The starting design is a nanobody modelled against an N-acetyltransferase domain-containing protein from Chloroflexota, where it lies across several strands, nearby loops and a short stretch of helix.

Target sequence: MTRIQYTETDQQGLDLIGALWQKLNEHHKVRSQQFESHYDKMTFEMRKEELLDKSEKGTMRIDLARDVNTGKLVGYCVSTVSRDRQGEIESIYIETDYRRSGIGDSFMKRALRWMDDLSVTKIKLEVGVGNEEVFAFYKLYDFYPRSTILWQVETREADKTG

Starting nanobody sequence: QVQLQESGGGLVQPGGSLRLSCAASGSFDLAFSMGWYRQDPGKGRELVALIFDGGDTDYAGSVKGRFTISRDNAKNTVYLEMSSLKPEDTAVYYCNAYAFTEDDRATSFWGQGTQVTVSS

Co-folded model of the target and the binder:
């Protein structure tokens, strides 16, 4: 019988998620097909700076899921609201053994209630290539693809004119 | 009210070792995480190491293999064993703890800091 304790913190608690974020980044890397090098270059410090920049003069909420029996952190959700009242669900990760136990639903409900309390009505999230199976999950909360961003793969050969 | 008391800092030669300790006192339940941060003058605090009450750890890349974090839950004390010290490890080291409040929020507590100086 798994007991999950949920806790919230703000941007001062970003370091708590570092180890789980590494697992998420590895998941994206191995599924990204042509963009493995992009994820290889990413570090948690780079992501942390990016998140802090996005929430500058805005606000950030971090929800943590902890297995009470083991004391282990098994999931997190990072959400931001910008100064111009745009909400984003930045990152969700749940350990494989803890999926399909309602943690994802709890994270979404906590994040969306928080944004509703802040009167946010424009909410987005991003899904990396190779991870499209999560569309069904996000549809439960009325998220749908609206546009796609394509990046050119770097294939330039070395200049031979020397 | 929670208070964190660091000890163990000092001056050491490159390649040397130090052991930092941080004892928590006051109205302090078991923290779900404790850790060490360090700060150079004019820069922000950076994470050095974290340890959760379940024993999982996380280290900054710059200290992996040289530093070891541990905790004694009975004493509410966290330790940082630092070896193979380098001049770039020179900083003020701060103890940090996260503990739950009654409203499901984690609250951060900080020590006063202890100076570590690695002199070449």
């Amino acid at each position: 019988m798994t007991r999950i304790q949920y806790t919230e913190t703000d941007q001062q608690g970003l370091d708590l998620i570092g180890a789980l974020w590494q697992k998420l980044n590895e998941h994206h890397k191995v599924r990204s097909q042509q963009f493995e090098s992009h994820y290889d270059k990413m570090t948690f410090e780079m992501r942390k700076e990016e998140l802090l920049d996005k929430s500058e003069k805005g606000t950030m909420r971090i929800d943590l899921a902890r297995d009470v029996n083991t004391g282990k952190l098994v999931g997190y959700c990072v959400s931001t609201v910008s100064r111009d009242r745009q909400g984003e669900i930045e990152s969700i990760y749940i350990e494989t053994d803890y999926r399909r136990s309602g943690i994802g639903d709890s994270f979404m409900k906590r994040a969306l209630r928080w944004m509703d309390d802040l009167s946010v009505t424009k909410i987005k999230l991003e899904v990396g290539v190779g991870n499209e199976e999560v569309f069904a999950f996000y549809k439960l909360y009325d998220f749908y693809p609206r546009s796609t961003i394509l990046w050119q793969v770097e294939t330039r050969e070395a200049d031979k004119t020397g | 009210q929670v208070q964190l008391q660091e000890s163990g800092g000092g001056l050491v030669q490159p390649g040397g070792s130090l052991r930092l300790s941080c004892a928590a006192s006051g109205s302090f339940d078991l923290a779900f995480s404790m850790g060490w941060y360090r700060q150079d003058p004019g820069k922000g605090r950076e994470l050095v190491a974290l340890i959760f009450d379940g024993g999982d750890t996380d280290y900054a890349g710059s200290v992996k293999g040289r530093f070891t974090i541990s905790r004694d839950n009975a004493k509410n004390t966290v330790y940082l064993e630092m070896s193979s010290l380098k001049p770039e490890d020179t900083a003020v080291y701060y103890c940090n703890a996260y503990a739950f409040t009654e409203d499901d929020r984690a609250t951060s507590f900080w020590g006063q800091g202890t100076q570590v100086t690695v002199s070449s």

Numbering runs sequentially along each chain rather than by an antibody scheme. The binder's Phe32, Leu50, Phe52 and Tyr98 surround target Leu16, while its framework residues Tyr37 and Leu47 meet Asp15. In CDR2, Asp53 forms a salt bridge with target Arg66, and the CDR3 backbone hydrogen-bonds to the target strand at Glu8. All structures and effects described here are computer predictions, unconfirmed by experiment.

With L50V+D53Y, both in CDR2, predicted binding is far weaker. Leu50 normally rests against target Asp15 and Leu16, and Asp53 pairs with Arg66. Valine has less reach and tyrosine lacks the charge, but the variant cannot be placed reliably on the target, and the two effects cannot be separated.

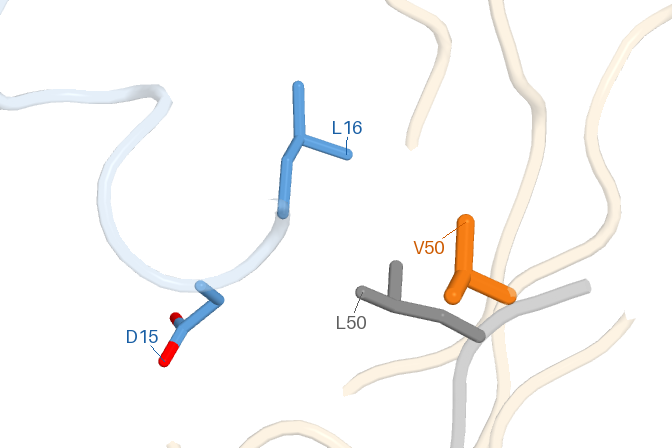
L50V beside target Asp15 and Leu16, with the old side chain gray, the new one orange and target residues blue. In every panel, a dashed line is a polar contact in that particular model; the description keeps to bonds found in a majority of the models.

The CDR2 edit D56Q is predicted to be deleterious. Asp56 lies against target Lys72, whereas glutamine only grazes Lys72 and Leu73. A short, negative side chain probably suits the neighboring lysine better than a longer, neutral one.

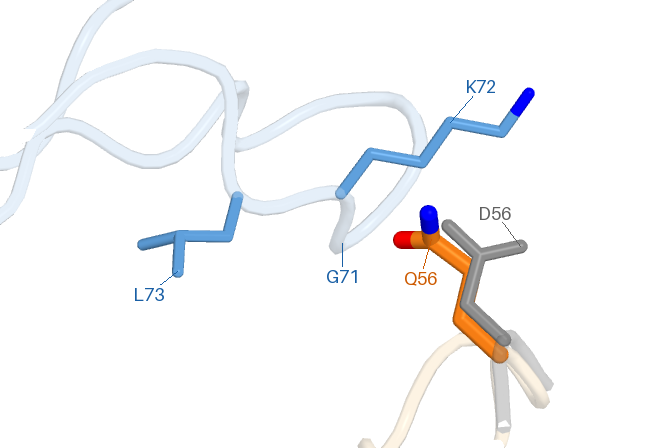
D56Q with target Gly71, Lys72 and Leu73.

F32E, in CDR1, has a strongly negative predicted effect. Phe32 covers target Leu16, Leu64 and Arg66, and with glutamate the model finds no dependable arrangement. Although an acid could pair with the arginine, burying its charge beside two leucines is likely to be costly.

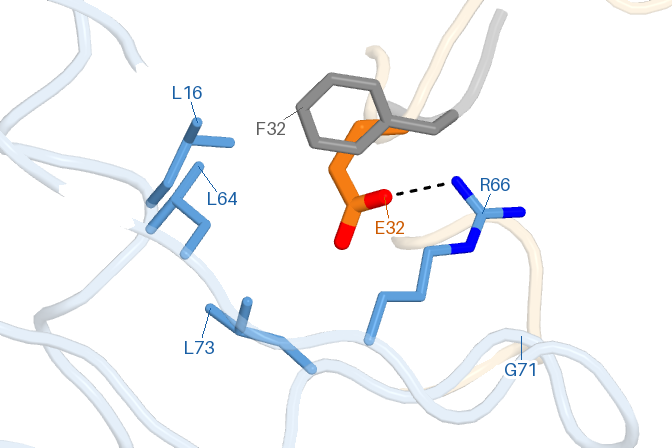
F32E among target Leu16, Leu64, Arg66 and Leu73.

The modelled interface deteriorates sharply with F52Y+D104G. In the starting design, Phe52 of CDR2 contacts target Leu16 and Leu73, and Asp104 of CDR3 shares a backbone hydrogen bond with Glu8. The variant's placement is too uncertain to interpret. A hydroxyl among leucines, a more flexible CDR3, or both could be responsible.

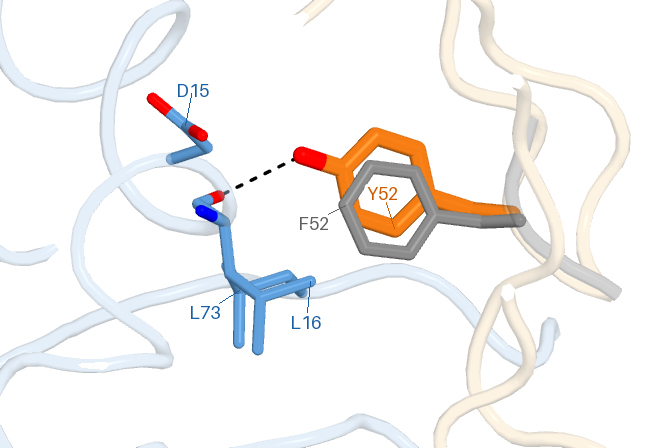
F52Y with target Asp15, Leu16 and Leu73.

F32M+F100L strengthens predicted binding and becomes the running best. Met32 only brushes target Thr7 and Leu64, while Leu100 in CDR3 keeps Thr7 but gives up the phenylalanine's contacts with Gln5 and Arg66. The binder's Asp104 also comes near the like charge of Glu8. These contacts do not explain the gain, and neither edit can be credited alone.

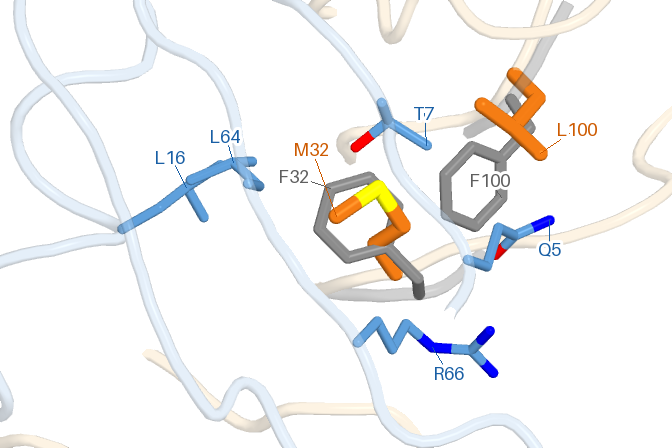
F32M+F100L with target Gln5, Thr7, Leu16, Leu64 and Arg66.

On this new background, F52L+D104N is predicted to be highly deleterious. Leu52 loses target Leu73 and scarcely reaches Leu16, which also slips from the binder's Leu50. Asn104 hydrogen-bonds to Gln5 and the Tyr6 backbone, replacing Asp104's backbone bond to Glu8 and salt bridge with target Arg110. Relief of the repulsion from Glu8 evidently does not offset the losses.

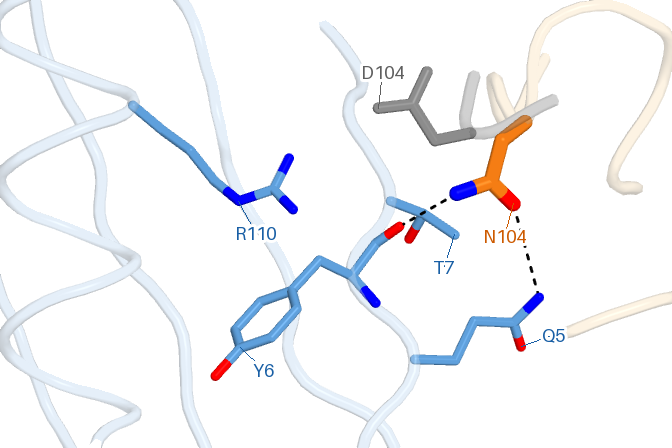
D104N with target Gln5, Tyr6, Thr7 and Arg110.

Predicted binding is weaker with M32Y. Tyrosine makes more contact than methionine, hydrogen-bonding to target Gln5 and Thr7 and pressing against Thr7, Leu64 and Arg66. The contacts therefore offer no direct explanation, though a rigid ring with a polar tip may be harder to accommodate than a flexible, nonpolar chain.

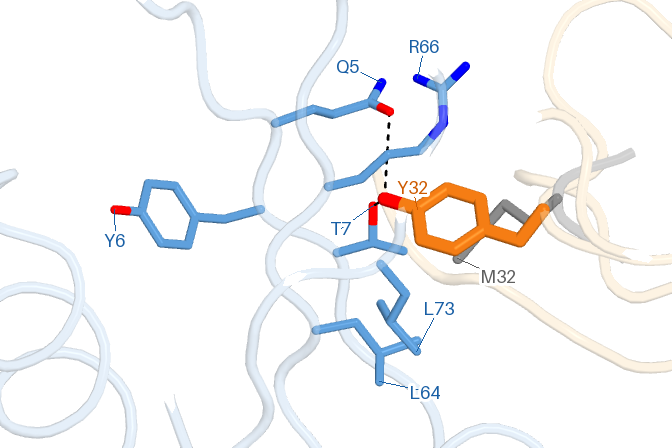
M32Y with target Gln5, Thr7, Leu64 and Arg66.

For D56E+A106F, the predicted effect is large and negative. In the running best, Asp56 forms a salt bridge with target Lys72, which the longer glutamate hardly touches despite having the same charge. In CDR3, Phe106 meets Thr7 but loses alanine's backbone hydrogen bonds to Glu8 and Thr9, and Asp104 parts from Glu8 and Arg110. The ring may be prying CDR3 off the strand, although either edit could contribute.

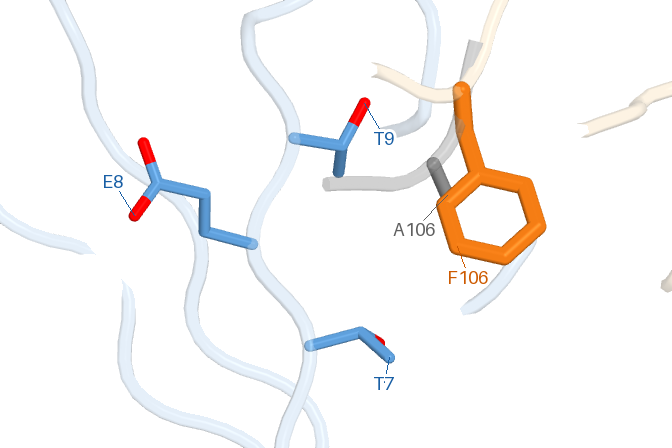
A106F with target Thr7, Glu8 and Thr9.

F52L alone makes the modelled interface much worse. Leucine holds target Leu73 but not Leu16, whereas phenylalanine spans both. Elsewhere, the binder's Asp53 gains contact with Gly71, but Leu50 leaves Asp15 and Asp104 leaves Glu8 and Arg110. The broad ring seems necessary to bridge the two leucines, and its removal could account for the earlier result with F52L+D104N.

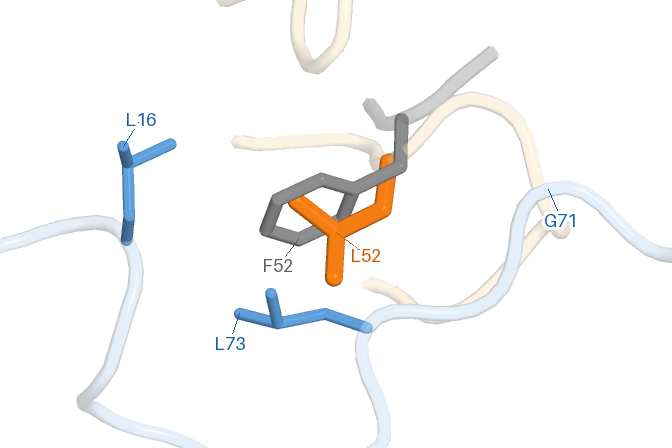
F52L with target Leu16, Gly71 and Leu73.

L100T leaves predicted binding much weaker. Threonine makes only glancing contact with target Thr7, where leucine sits snugly, and the nanobody shifts. Its Tyr98 loses a hydrogen bond to the Gly13 backbone, and Asp104 again separates from Glu8 and Arg110. A larger nonpolar residue at position 100 may help keep CDR3 seated.

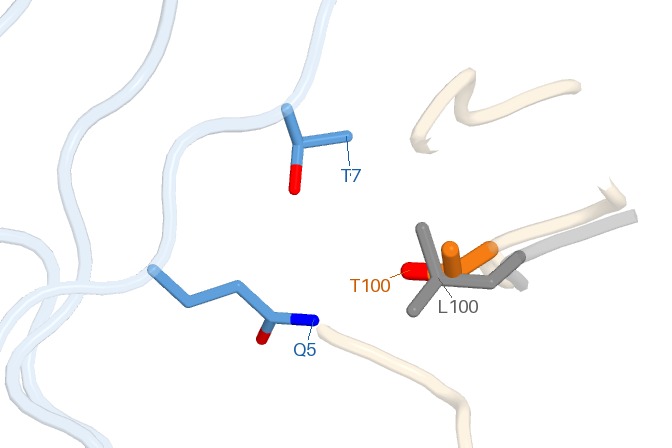
L100T with target Gln5 and Thr7.

The modelled interface deteriorates with D53E+G54H in CDR2. Glu53 preserves the salt bridge with target Arg66 and adds contact with Gly71. His54 leans on Lys72 but lacks glycine's backbone hydrogen bond to Gly71, and the binder's Leu50 loses Leu16. Glycine may permit a close backbone approach that histidine cannot, though the edits are not tested separately.

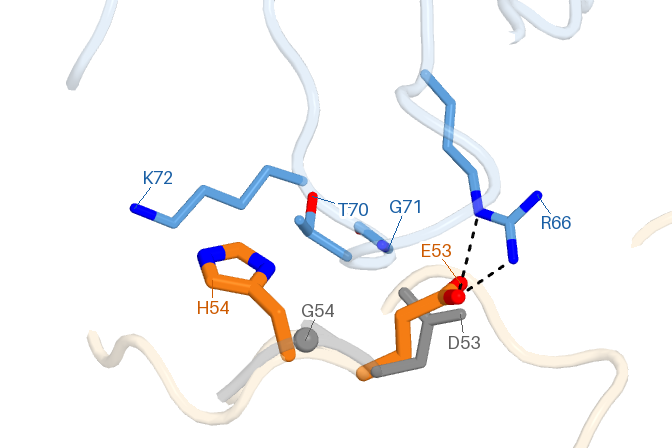
D53E+G54H with target Arg66, Thr70, Gly71 and Lys72.

A31G, in CDR1, has a negative predicted effect. Neither residue touches the target consistently, yet the binder's Asp104 moves away from target Glu8 and Arg110. Any cause is presumably indirect, perhaps greater flexibility in the loop next to Met32.

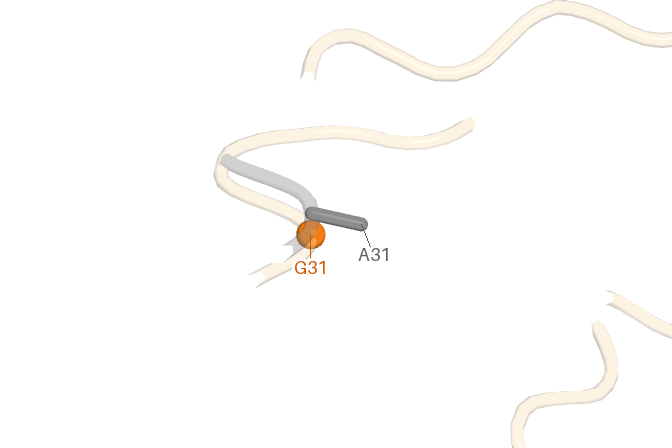
A31G, with no target residue near enough to be drawn.

D104N+A106V is predicted to be beneficial and is carried forward as the running best. Both residues now lie against target Thr7 while retaining the backbone bonds to Glu8 and, for Val106, Thr9. Asparagine removes the repulsion from Glu8 at the price of the Arg110 salt bridge. The binder's Met32 settles against Leu64, although Leu50 loses Leu16 and Tyr98 loses its bond to Gly13. Charge relief and valine's compact, strand-favoring shape may both help.

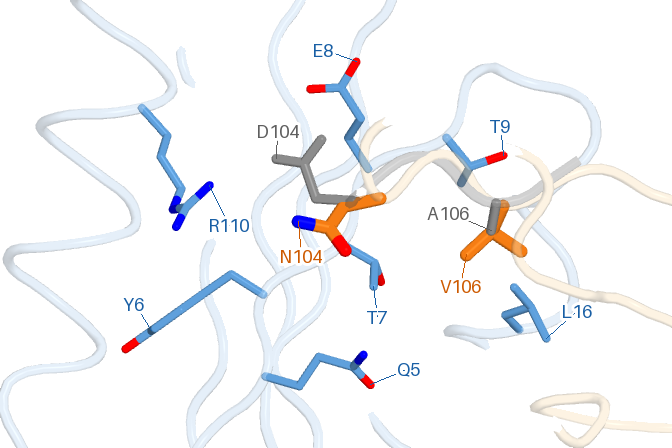
D104N+A106V with target Thr7, Glu8, Thr9 and Arg110.

With L50V+Y98M, predicted binding is weaker. Val50 falls short of target Asp15. Met98 in CDR3 still contacts Gly13 and Leu16, but loses tyrosine's contact with Gln12 and the hydrogen bond to its backbone. The binder's Leu30 gains Arg66 as Met32 leaves Leu64. Each edit removes an interaction, so the cost may be shared.

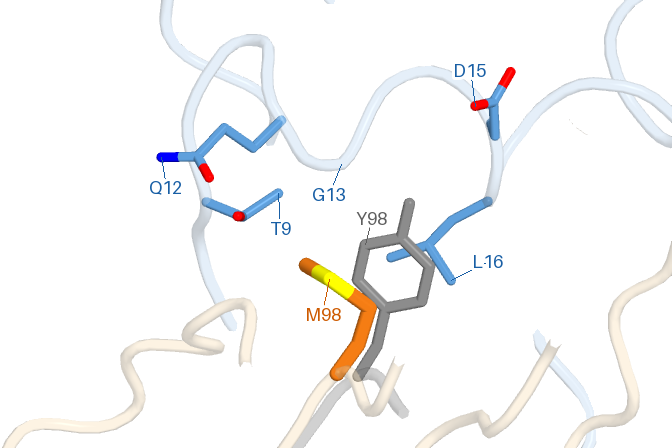
Y98M with target Gln12, Gly13, Asp15 and Leu16.

L30T is predicted to be neutral, and the running best keeps leucine. Neither side chain at this CDR1 position makes lasting contact with the target, which is consistent with its tolerating a smaller, polar residue.

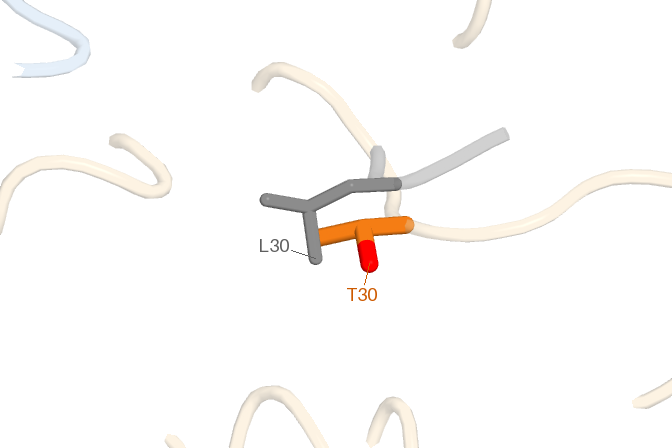
L30T, with no target residue within drawing range.

The predicted effect of S33Y+N104W is negative. In CDR1, Tyr33 firms up serine's faint contact with target Leu16, and Leu50 regains that residue too. However, Trp104 keeps only the backbone bond to Glu8, losing Thr7, and the binder's Met32 loses Leu64. One or both large rings may disturb the fit of their neighbors.

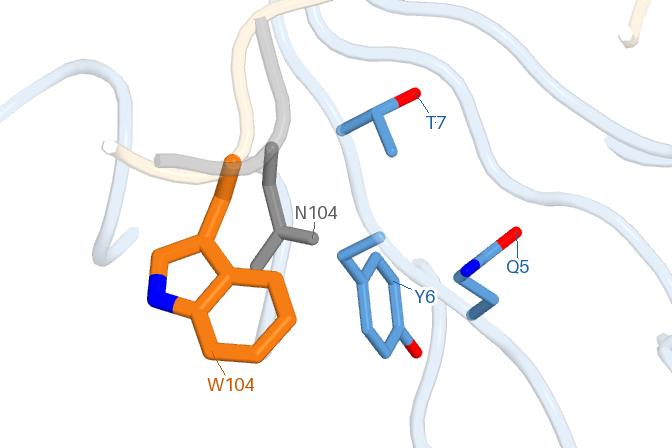
N104W with target Gln5, Tyr6 and Thr7.

The modelled interface improves with N104P, which is kept. Proline gives up asparagine's contact with target Thr7 but nestles against Glu8, and the binder's Leu30 reaches Arg66. The backbone hydrogen bond to Glu8 survives, presumably through the carbonyl, since proline has no amide hydrogen. Its ring may hold CDR3 in a shape suited to the target strand.

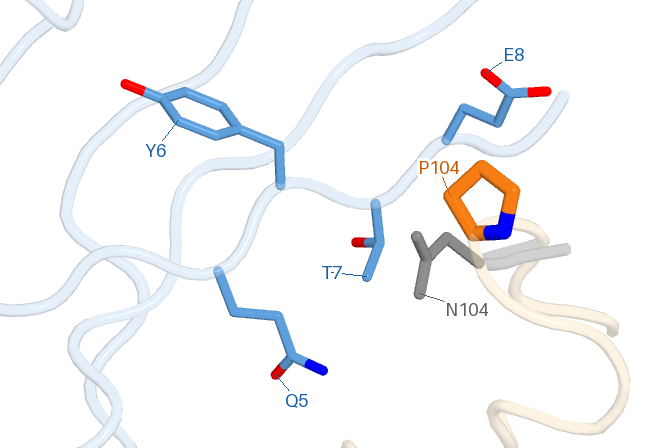
N104P with target Gln5, Tyr6, Thr7 and Glu8.

The best design overall carries F32M+F100L+D104P+A106V relative to the start. Its predicted binding is far stronger, and its interface is modelled with confidence, with Met32 now against target Leu16, Leu64 and Arg66.

Final nanobody sequence: QVQLQESGGGLVQPGGSLRLSCAASGSFDLAMSMGWYRQDPGKGRELVALIFDGGDTDYAGSVKGRFTISRDNAKNTVYLEMSSLKPEDTAVYYCNAYALTEDPRVTSFWGQGTQVTVSS

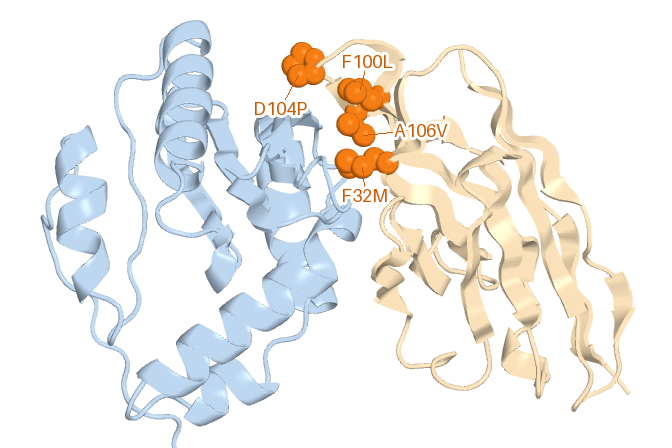
The whole final complex, with the target pale blue, the binder pale orange and side chains that differ from the start as orange spheres.

The predictions favor a binder that covers the target's leucine patch with closely fitting nonpolar side chains. Phe52 should span Leu16 and Leu73, and position 32 suits methionine better than tyrosine, with glutamate strongly disfavored. Leu50 and Tyr98 line the region from Gln12 to Leu16, alongside the untested Tyr37 and Leu47. At the rim, the favored CDR2 has Asp53 facing target Arg66, Gly54 bonded to the Gly71 backbone and Asp56 beside Lys72.

Along the target strand from Thr7 to Thr9, the predictions favor intact backbone hydrogen bonds and compact, uncharged binder residues: proline at 104 and valine at 106. Leucine is much preferred to threonine at 100, even though it has no steady contact in the final model. The changes to avoid are shrinking Phe52, lengthening Asp56, putting glycine at 31 and, on the evidence of paired edits only, placing large rings at 104 or 106. Extra contacts alone do not ensure stronger predicted binding to this target.